Biochemist: Let's begin with the two sequences. The target is a RelE/ParE family toxin from a type II toxin-antitoxin system of Methylosinus: MRKLVYRLAANRDLKDIADFIGETSGDLDAGLAVADRFRAQCAKLAASPILLGRPREELSPGLRGYLFRDYIIFFRCTDERLEIVNILHSRRDLAATLDSSDGSP
The binder is an 84-residue minibinder, and its starting sequence is: DLESLARLLSRLARILRRRIKQQGEDEYYYDNDDSDGDSLSISQLLFKIEYYLKFYKKAKNNKKKRKKQKKKLEKQAKKVKKVL

Here is the predicted structure of the unmutated complex.
């Protein structure tokens, strides 16, 4: 069973999502609840015997995307881990955000 | 006393962040803890503490919001004490 891990960038994305909901709704519990729903979905991805989401090789080798609540959960599977790379709004410029090391146009 | 609680939680957040660094993976947060208790993972506790502290700082001029946020900060402090 794969271990679920988050990159720092994905954790920052979760914070940004929670911050946005908490600020716009005026309800801090709502912001945390949305972040918890994203974590629960990430846990389902890691626990699934079938690799979910769509391949996104055009963005980065081995990358997959799973659409959830108008965001795309970007992740990779390794032998031991399911790694959450970013969680970005589906209408963002994804190429500039995801892969800075090989960010050739 | 509210300032004292915020300072305590800021100190606790530094301790938790240091523990995560001692795991040797600054680029990653591990979220599926194999602990058998009812405690949250260290990374989830840190996430909640930093979230509530951010909004506590923003609500400095609103007594009702600060009172609600104090309760949430106290709840997180109790959870950290169980982990430490």
């Amino acid at each position: 069973m794969r271990k679920l891990v988050y990159r720092l960038a994905a954790n920052r994305d979760l914070k940004d999502i929670a911050d946005f909901i908490g600020e716009t709704s005026g309800d801090l519990d709502a912001g945390l609840a949305v972040a918890d729903r994203f974590r629960a979905q990430c846990a389902k991805l890691a626990a699934s015997p079938i690799l979910l989401g769509r391949p996104r090789e055009e963005l980065s080798p081995g990358l997959r995307g799973y659409l959830f609540r108008d965001y795309i959960i970007f992740f990779r599977c390794t032998d031991e881990r399911l790694e959450i790379v970013n969680i970005l709004h589906s209408r963002r410029d994804l190429a500039a955000t995801l892969d800075s090391s090989d960010g050739s146009p | 006393d509210l300032e004292s609680l915020a300072r305590l939680l800021s100190r606790l957040a530094r301790i938790l962040r240091r523990r995560i660094k001692q795991q040797g993976e600054d680029e990653y947060y591990y979220d599926n803890d194999d602990s058998d208790g009812d405690s949250l993972s260290i990374s989830q506790l840190l996430f909640k503490i930093e979230y509530y502290l951010k909004f506590y700082k923003k609500a400095k001029n609103n007594k009702k919001k600060r009172k609600k946020q104090k309760k949430k900060l106290e709840k997180q402090a109790k959870k950290v004490k169980k982990v430490l």
Where do they meet?

Structural biologist: On the target, the site combines an edge strand (Leu4 to Tyr6), a helical surface running from Leu8 to Arg39, and the loop residue Leu28. Leucines and alanines form greasy patches, with acidic Asp19, Glu23 and Asp29 and basic Lys15, Arg39 and Arg81 around them. The binder lays its loop, residues 27 to 32, along the strand. Its helix 2, from Phe47 to Lys58, covers the target's helices, and its helix 3 reaches Leu28 and Asp29 through Gln69 and Lys72. The structures are computed, and every effect we discuss is read from a structure prediction model's score for the interface, not from a measurement.

Biochemist: The first step is Q44I/F55R, both in helix 2. Is the binder stronger or weaker with them?

Structural biologist: Stronger, by prediction. Phe55 packs on the target's Asp19, Gly22, Glu23 and Leu28. Arg55 keeps Glu23 and Leu28 and adds a salt bridge with Glu23. Position 44 only grazes the target's Arg39, before and after. A positive charge probably suits this acidic patch better than a plain ring, though the two mutations aren't separated. Both are carried forward.

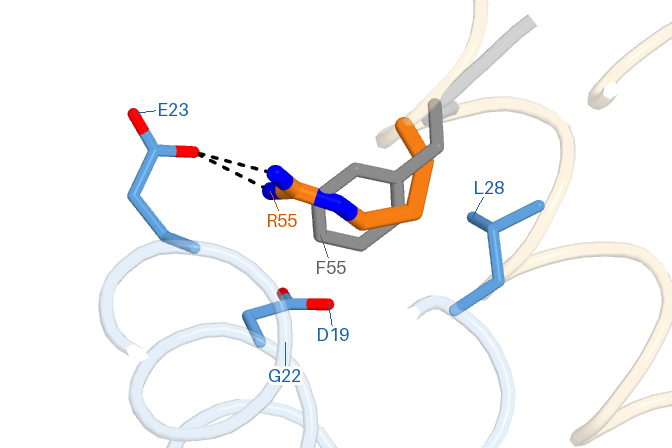
F55R near the target's Asp19, Gly22, Glu23 and Leu28, with the old side chain gray, the new one orange and the target's residues blue. In every panel, a dashed line is a polar contact in that particular model; a bond that most other predictions lack is treated as absent in the text.

Biochemist: Next, Y52F/R55N, again in helix 2. What is the expected outcome relative to the best design so far?

Structural biologist: Binding is likely impaired. Phe52 still packs on the target's Leu32 and also reaches Leu28. Asn55 hydrogen-bonds to Asp19 and touches Leu28, but the salt bridge with Glu23 is gone. The loop also loses a salt bridge from Glu27 to the target's Arg81. Losing charge pairs is a plausible reason, but the mutations came together. Neither is kept.

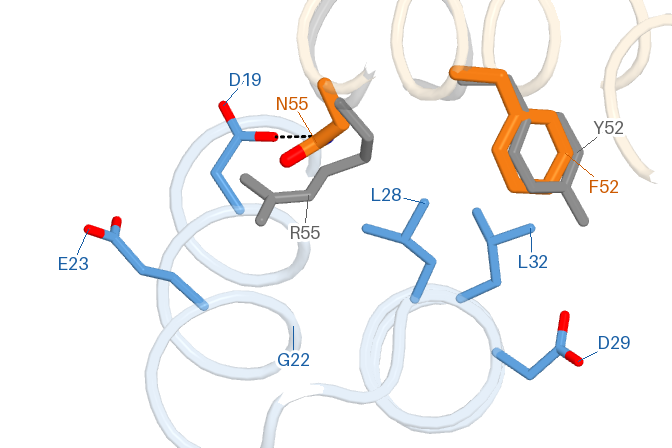
Y52F/R55N, shown with the target's Asp19, Gly22, Glu23, Leu28, Asp29 and Leu32.

Biochemist: What verdict would you give D33I/Y52V, one mutation in the loop and one in helix 2?

Structural biologist: Unfavourable; predicted binding drops sharply. Beforehand, Asp33 has no steady contact and Tyr52 packs on the target's Leu32. Afterwards the model doesn't settle on a reliable arrangement, so there are no new contacts to interpret. Valine may be too small to replace the tyrosine ring, but Ile33 could share the blame. Both are dropped.

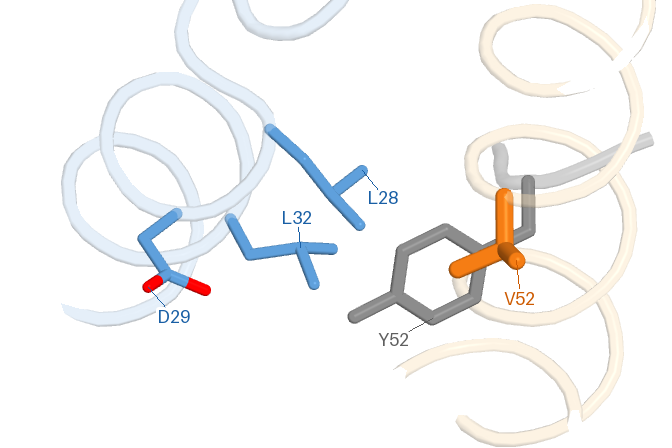
Y52V, with the target's Leu28, Asp29 and Leu32.

Biochemist: A59S/Q69L changes a loop residue and one in helix 3. Does it cost us anything in binding?

Structural biologist: No, the model expects a gain. Residue 59 has no steady contact either way. Gln69 packs on the target's Leu28, and so does Leu69, which likely suits that greasy neighbour better. The gain comes even though Glu27 loses its salt bridge with the target's Arg81 in this model. Both mutations join the best design so far.

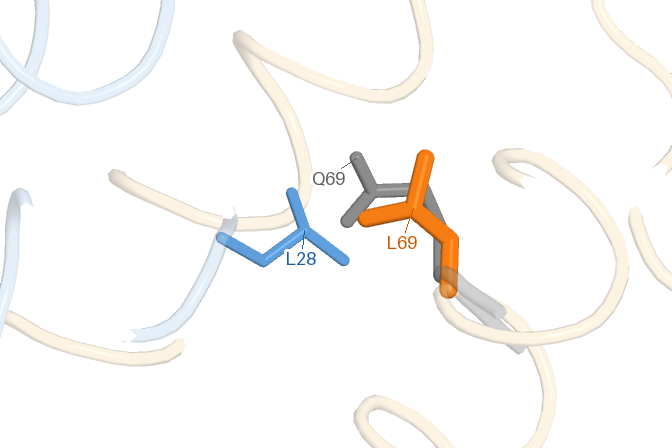
Q69L beside the target's Leu28.

Biochemist: Now four at once: Y28W/D33P in the loop and K65L/K68Q in helix 3. Does the binder attach to the target better than before?

Structural biologist: Yes, it is predicted to attach better. Tyr28 only grazes the target's Arg7 and Glu83, whereas Trp28 packs on Tyr6 and Asn11 and pairs backbone to backbone with Tyr6. Pro33 touches nothing steadily. Leu65 and Gln68 merely brush Leu28, and Lys68's salt bridge with the target's Asp29 is lost. In helix 2, Tyr51 gains a hydrogen bond to the backbone of Gly31, and Tyr52 gains one to Asp29. The larger aromatic ring may help by covering more surface, but nothing isolates it. All four are carried forward.

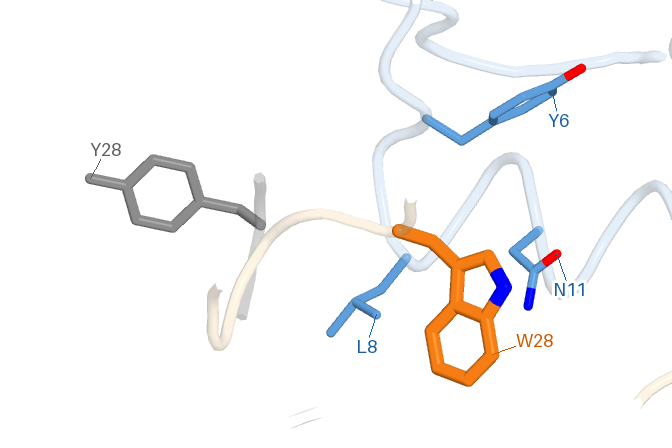
Y28W near the target's Tyr6, Leu8 and Asn11, with the old binder laid onto the new pose.

Biochemist: Then Y30I/G37A, both in loops. Is this a poorer binder than the best design so far?

Structural biologist: Yes, a poorer one by prediction. Tyr30 packs on the target's Tyr6 and Arg39 and hydrogen-bonds to Asn11. Ile30 just skims Lys3 and Leu4. Residue 37 has no steady contact in either version. Isoleucine can't supply the ring or the side-chain hydrogen bond, which likely matters here. Neither mutation is kept.

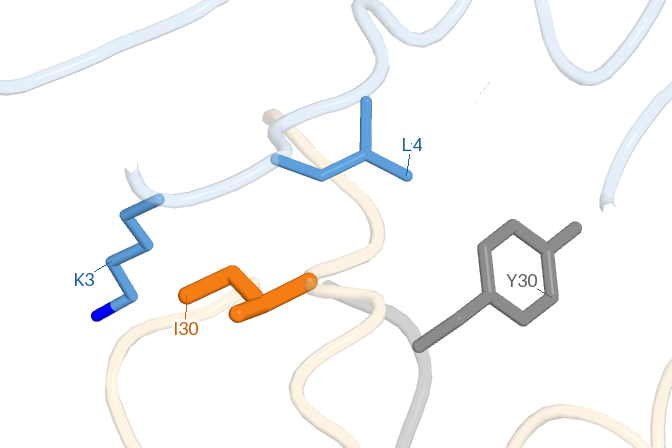
Y30I near the target's Lys3 and Leu4, with the old binder laid onto the new pose.

Biochemist: E27Q/W28L/R55N/L69H touches the loop, helix 2 and helix 3. Stronger or weaker?

Structural biologist: Much weaker, according to the model. Gln27 swaps a salt bridge with the target's Arg81 for hydrogen bonds to Arg81 and Glu83. Leu28 keeps the backbone pairing with Tyr6 and packs on Leu8 and Asn11. Asn55 keeps only Leu28, losing Arg55's packing on Gly22 and Glu23 and its hydrogen bond to Gly22's backbone. His69 still packs on Leu28. Two charged side chains become neutral, which may contribute, but four mutations can't be untangled. All are dropped.

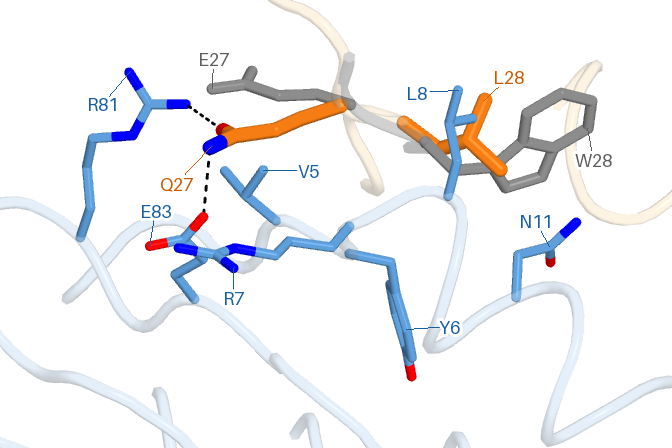
E27Q/W28L, with the target's Val5, Tyr6, Arg7, Leu8, Asn11, Arg81 and Glu83.

Biochemist: D38K/S43N puts one mutation in a loop and one in helix 2. What do you expect relative to the best design so far?

Structural biologist: Likely comparable binding. None of the four side chains, old or new, holds a steady contact with the target. With both positions off the interface, even a reversal of charge at 38 probably has little to act on. The best design so far stays as it is.

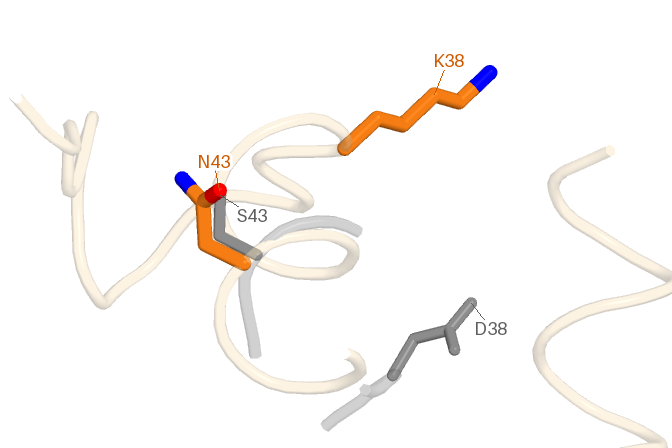
D38K/S43N, with the old binder laid onto the new pose; no target residue is close enough to be drawn.

Biochemist: And the verdict on W28Y/D31Y, both in the strand-facing loop?

Structural biologist: Neutral; predicted binding is flat. Trp28 gives up its packing on the target's Tyr6 and Asn11 and its backbone pairing with Tyr6. Tyr28 merely grazes Tyr6, Arg7 and Leu8, while Tyr31 grazes Leu4. The contacts alone would suggest a loss, so they don't explain this result. The mutations aren't adopted.

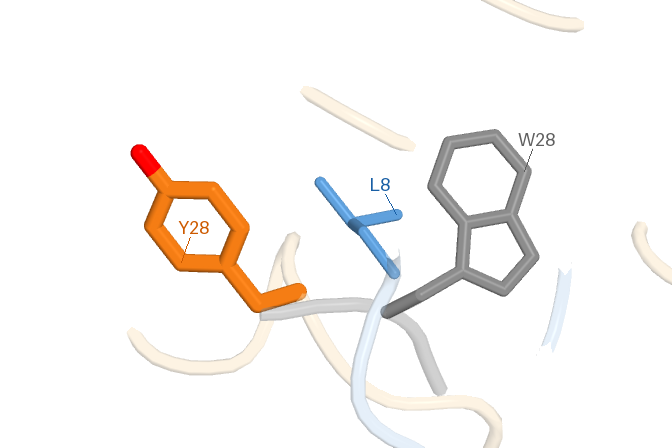
W28Y near the target's Leu8, with the old binder laid onto the new pose.

Biochemist: Does F47M/K72E, in helices 2 and 3, cost us anything?

Structural biologist: Yes, some binding is predicted to be lost. Phe47 packs on the target's Leu14, Lys15, Ala18, Leu32 and Ala35. Met47 keeps Leu14 and Lys15 and gains Arg39, but leaves the other three. Lys72 has a salt bridge with Asp29, and Glu72 puts a second negative charge beside it. That repulsion is a likely contributor, though the share due to Met47 is unknown. Both are set aside.

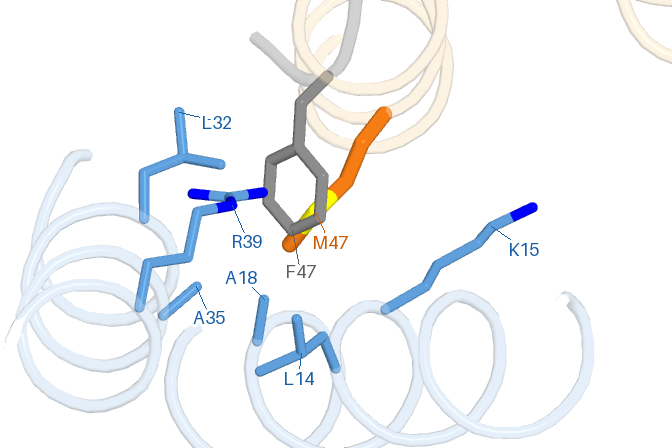
F47M, with the target's Leu14, Lys15, Ala18, Leu32, Ala35 and Arg39.

Biochemist: With E27S/F47Y, in the loop and helix 2, does the binder attach better than before?

Structural biologist: No, it is predicted to attach far less well. Ser27 has no steady contact, so the salt bridge with the target's Arg81 disappears. Tyr47 holds on to Lys15, Ala18, Leu32 and Ala35 but loses Leu14. The added hydroxyl may sit poorly among those greasy neighbours, but the lost charge at 27 is tangled up with it. Neither is kept.

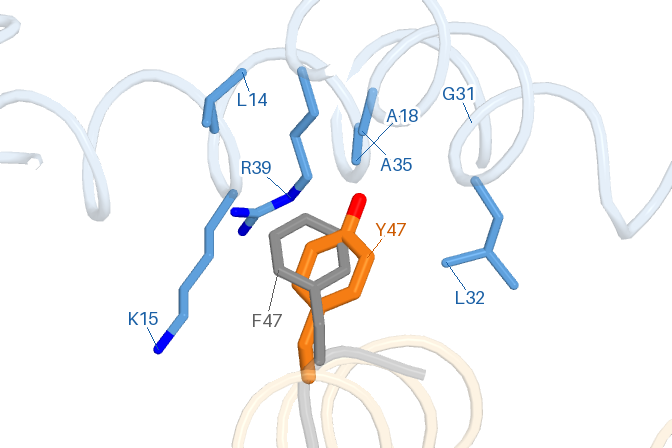
F47Y, with the target's Leu14, Lys15, Ala18, Gly31, Leu32, Ala35 and Arg39.

Biochemist: E27D/S39G alters two loop positions. Is the result a poorer binder?

Structural biologist: No, an equivalent one by prediction. Asp27 loses the salt bridge with the target's Arg81 but pairs backbone to backbone with Leu8. Residue 39 has no steady contact in either version. The new pairing may offset the lost bridge. With no gain, the best design so far is unchanged.

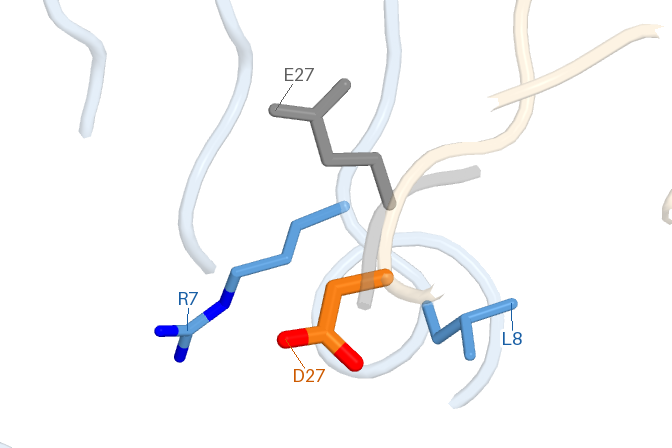
E27D near the target's Arg7 and Leu8, with the old binder laid onto the new pose.

Biochemist: R55M/L69K changes helix 2 and helix 3. Stronger or weaker?

Structural biologist: Far weaker in the model. Arg55 hydrogen-bonds to the backbone of the target's Gly22 and packs on Gly22, Glu23 and Leu28. Met55 packs on Asp19 and Glu23 instead. Lys69 still packs on Leu28, as Leu69 does. Nearby, Tyr51 loses its hydrogen bond to Gly31's backbone. An uncharged methionine is probably a poor match for acidic neighbours, though Lys69 may add to the damage. Both are dropped.

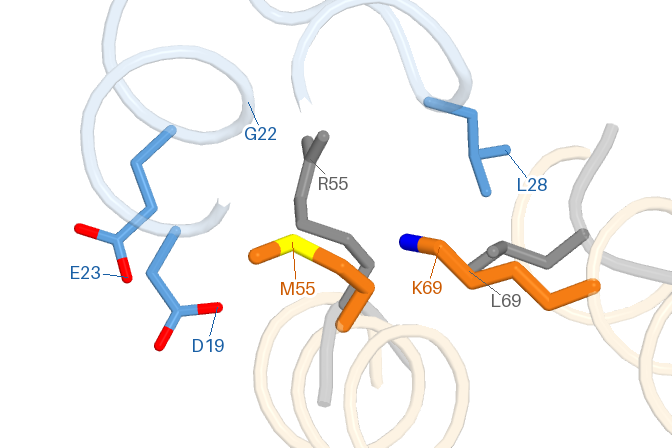
R55M/L69K, with the target's Asp19, Gly22, Glu23 and Leu28.

Biochemist: E27D comes back with a different partner in E27D/D31A, both in the loop. The expected outcome?

Structural biologist: Likely comparable to the best design so far. Asp27 again pairs with the backbone of the target's Leu8, and the binder's Glu25 takes up a salt bridge with Arg81. Ala31 pairs with Leu4's backbone and packs on Leu4 and Tyr6, where Asp31 has no steady contact. The model gives these extra contacts no added value, and the contacts don't say why. Neither mutation is adopted.

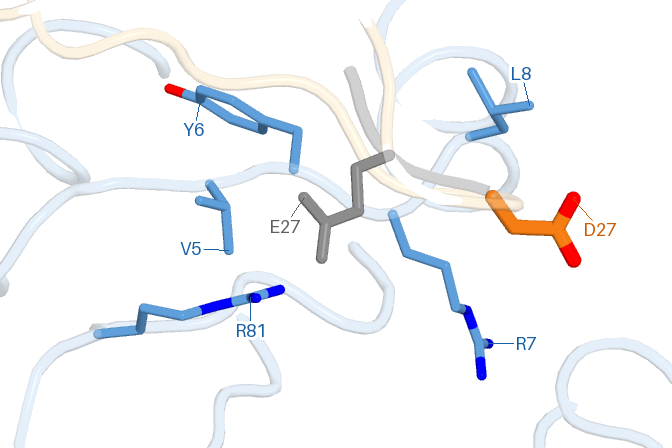
E27D, with the target's Val5, Tyr6, Arg7, Leu8 and Arg81.

Biochemist: What is your verdict on W28V/Y30V/Y51W/R55L, two in the loop and two in helix 2?

Structural biologist: Unfavourable, with a large predicted drop. Val28 packs only on the target's Val5, Val30 grazes Lys3, and Leu55 grazes Asp19 and Leu28. Trp51 packs widely and hydrogen-bonds to Asp19, but Tyr51's hydrogen bonds to the backbones of Leu28 and Gly31 are lost. Three positions lose size or charge, a likely factor, but no single mutation can be blamed. All four are set aside.

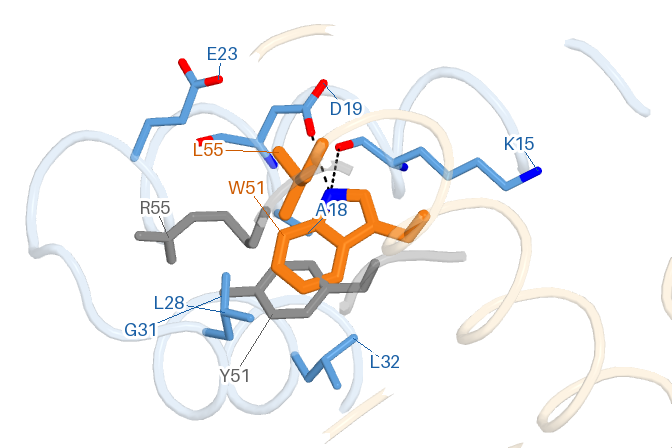
Y51W/R55L, with the target's Lys15, Ala18, Asp19, Glu23, Leu28, Gly31 and Leu32.

Biochemist: And Y30E/Y52M/K58H/K72M, spread over the loop and helices 2 and 3: does it cost us binding?

Structural biologist: Yes, a great deal is predicted to be lost. Glu30 packs on the target's Val5 but gives up Tyr6, Arg39 and the hydrogen bond to Asn11. Met52 grazes Leu32 and loses the hydrogen bond to Asp29. His58 has no steady contact, so the salt bridge with Glu23 goes. Met72 packs on Leu28, Asp29 and Leu32 without Lys72's salt bridge. Giving up two lysines that face acids is a plausible cause, but the four act together. None is kept.

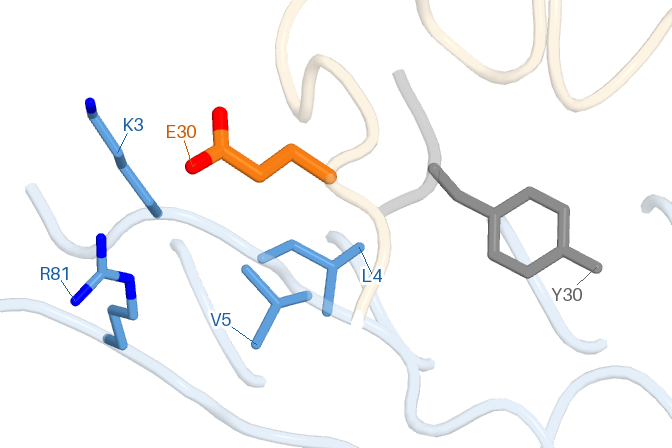
Y30E, with the target's Lys3, Leu4, Val5 and Arg81 and the old binder laid onto the new pose.

Biochemist: So which design stands as the best overall?

Structural biologist: The one carrying Q44I/F55R, A59S/Q69L and Y28W/D33P/K65L/K68Q, predicted to bind far better than the start. Its sequence is: DLESLARLLSRLARILRRRIKQQGEDEWYYDNPDSDGDSLSISILLFKIEYYLKRYKKSKNNKKLRKQLKKKLEKQAKKVKKVL

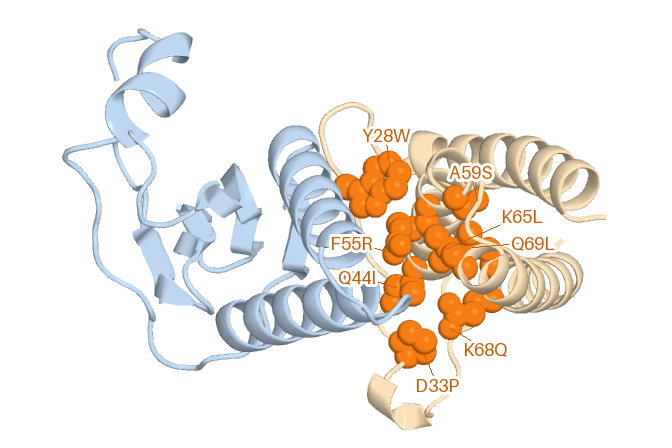
The whole final complex, with the target pale blue, the binder pale orange and the side chains that differ from the start as orange spheres.

Biochemist: What does this target want from a binder?

Structural biologist: The predictions favor three things. First, aromatic rings over the greasy surface: Phe47 on Leu14, Ala18, Leu32 and Ala35, and Tyr51 and Tyr52 around Leu28 and Leu32, where their hydroxyls can also hydrogen-bond. Every replacement tried at these positions sits in a losing combination, even Y52F and F47Y, which keep a ring.

Second, positive charge facing the target's acids: Arg55 and Lys58 near Glu23, and Lys72 at Asp29. Avoid neutral side chains there, and above all an acid at 72. Lys54 with Asp19 and Glu50 with Lys15 follow the same logic, but were never varied.

Third, a loop that follows the strand. Tyr30 looks valuable, since isoleucine, valine and glutamate all appear in losing sets. Position 28 accepts tryptophan or tyrosine, while leucine and valine appear only in losing sets. At 27, aspartate does as well as glutamate, so the salt bridge with Arg81 isn't strictly required; glutamine and serine came with large losses. Leucine is the favored choice at 69, against Leu28.

Positions without steady contacts, such as 38, 39 and 43, seem free to vary. Since every step combined mutations, each single-residue lesson remains an inference.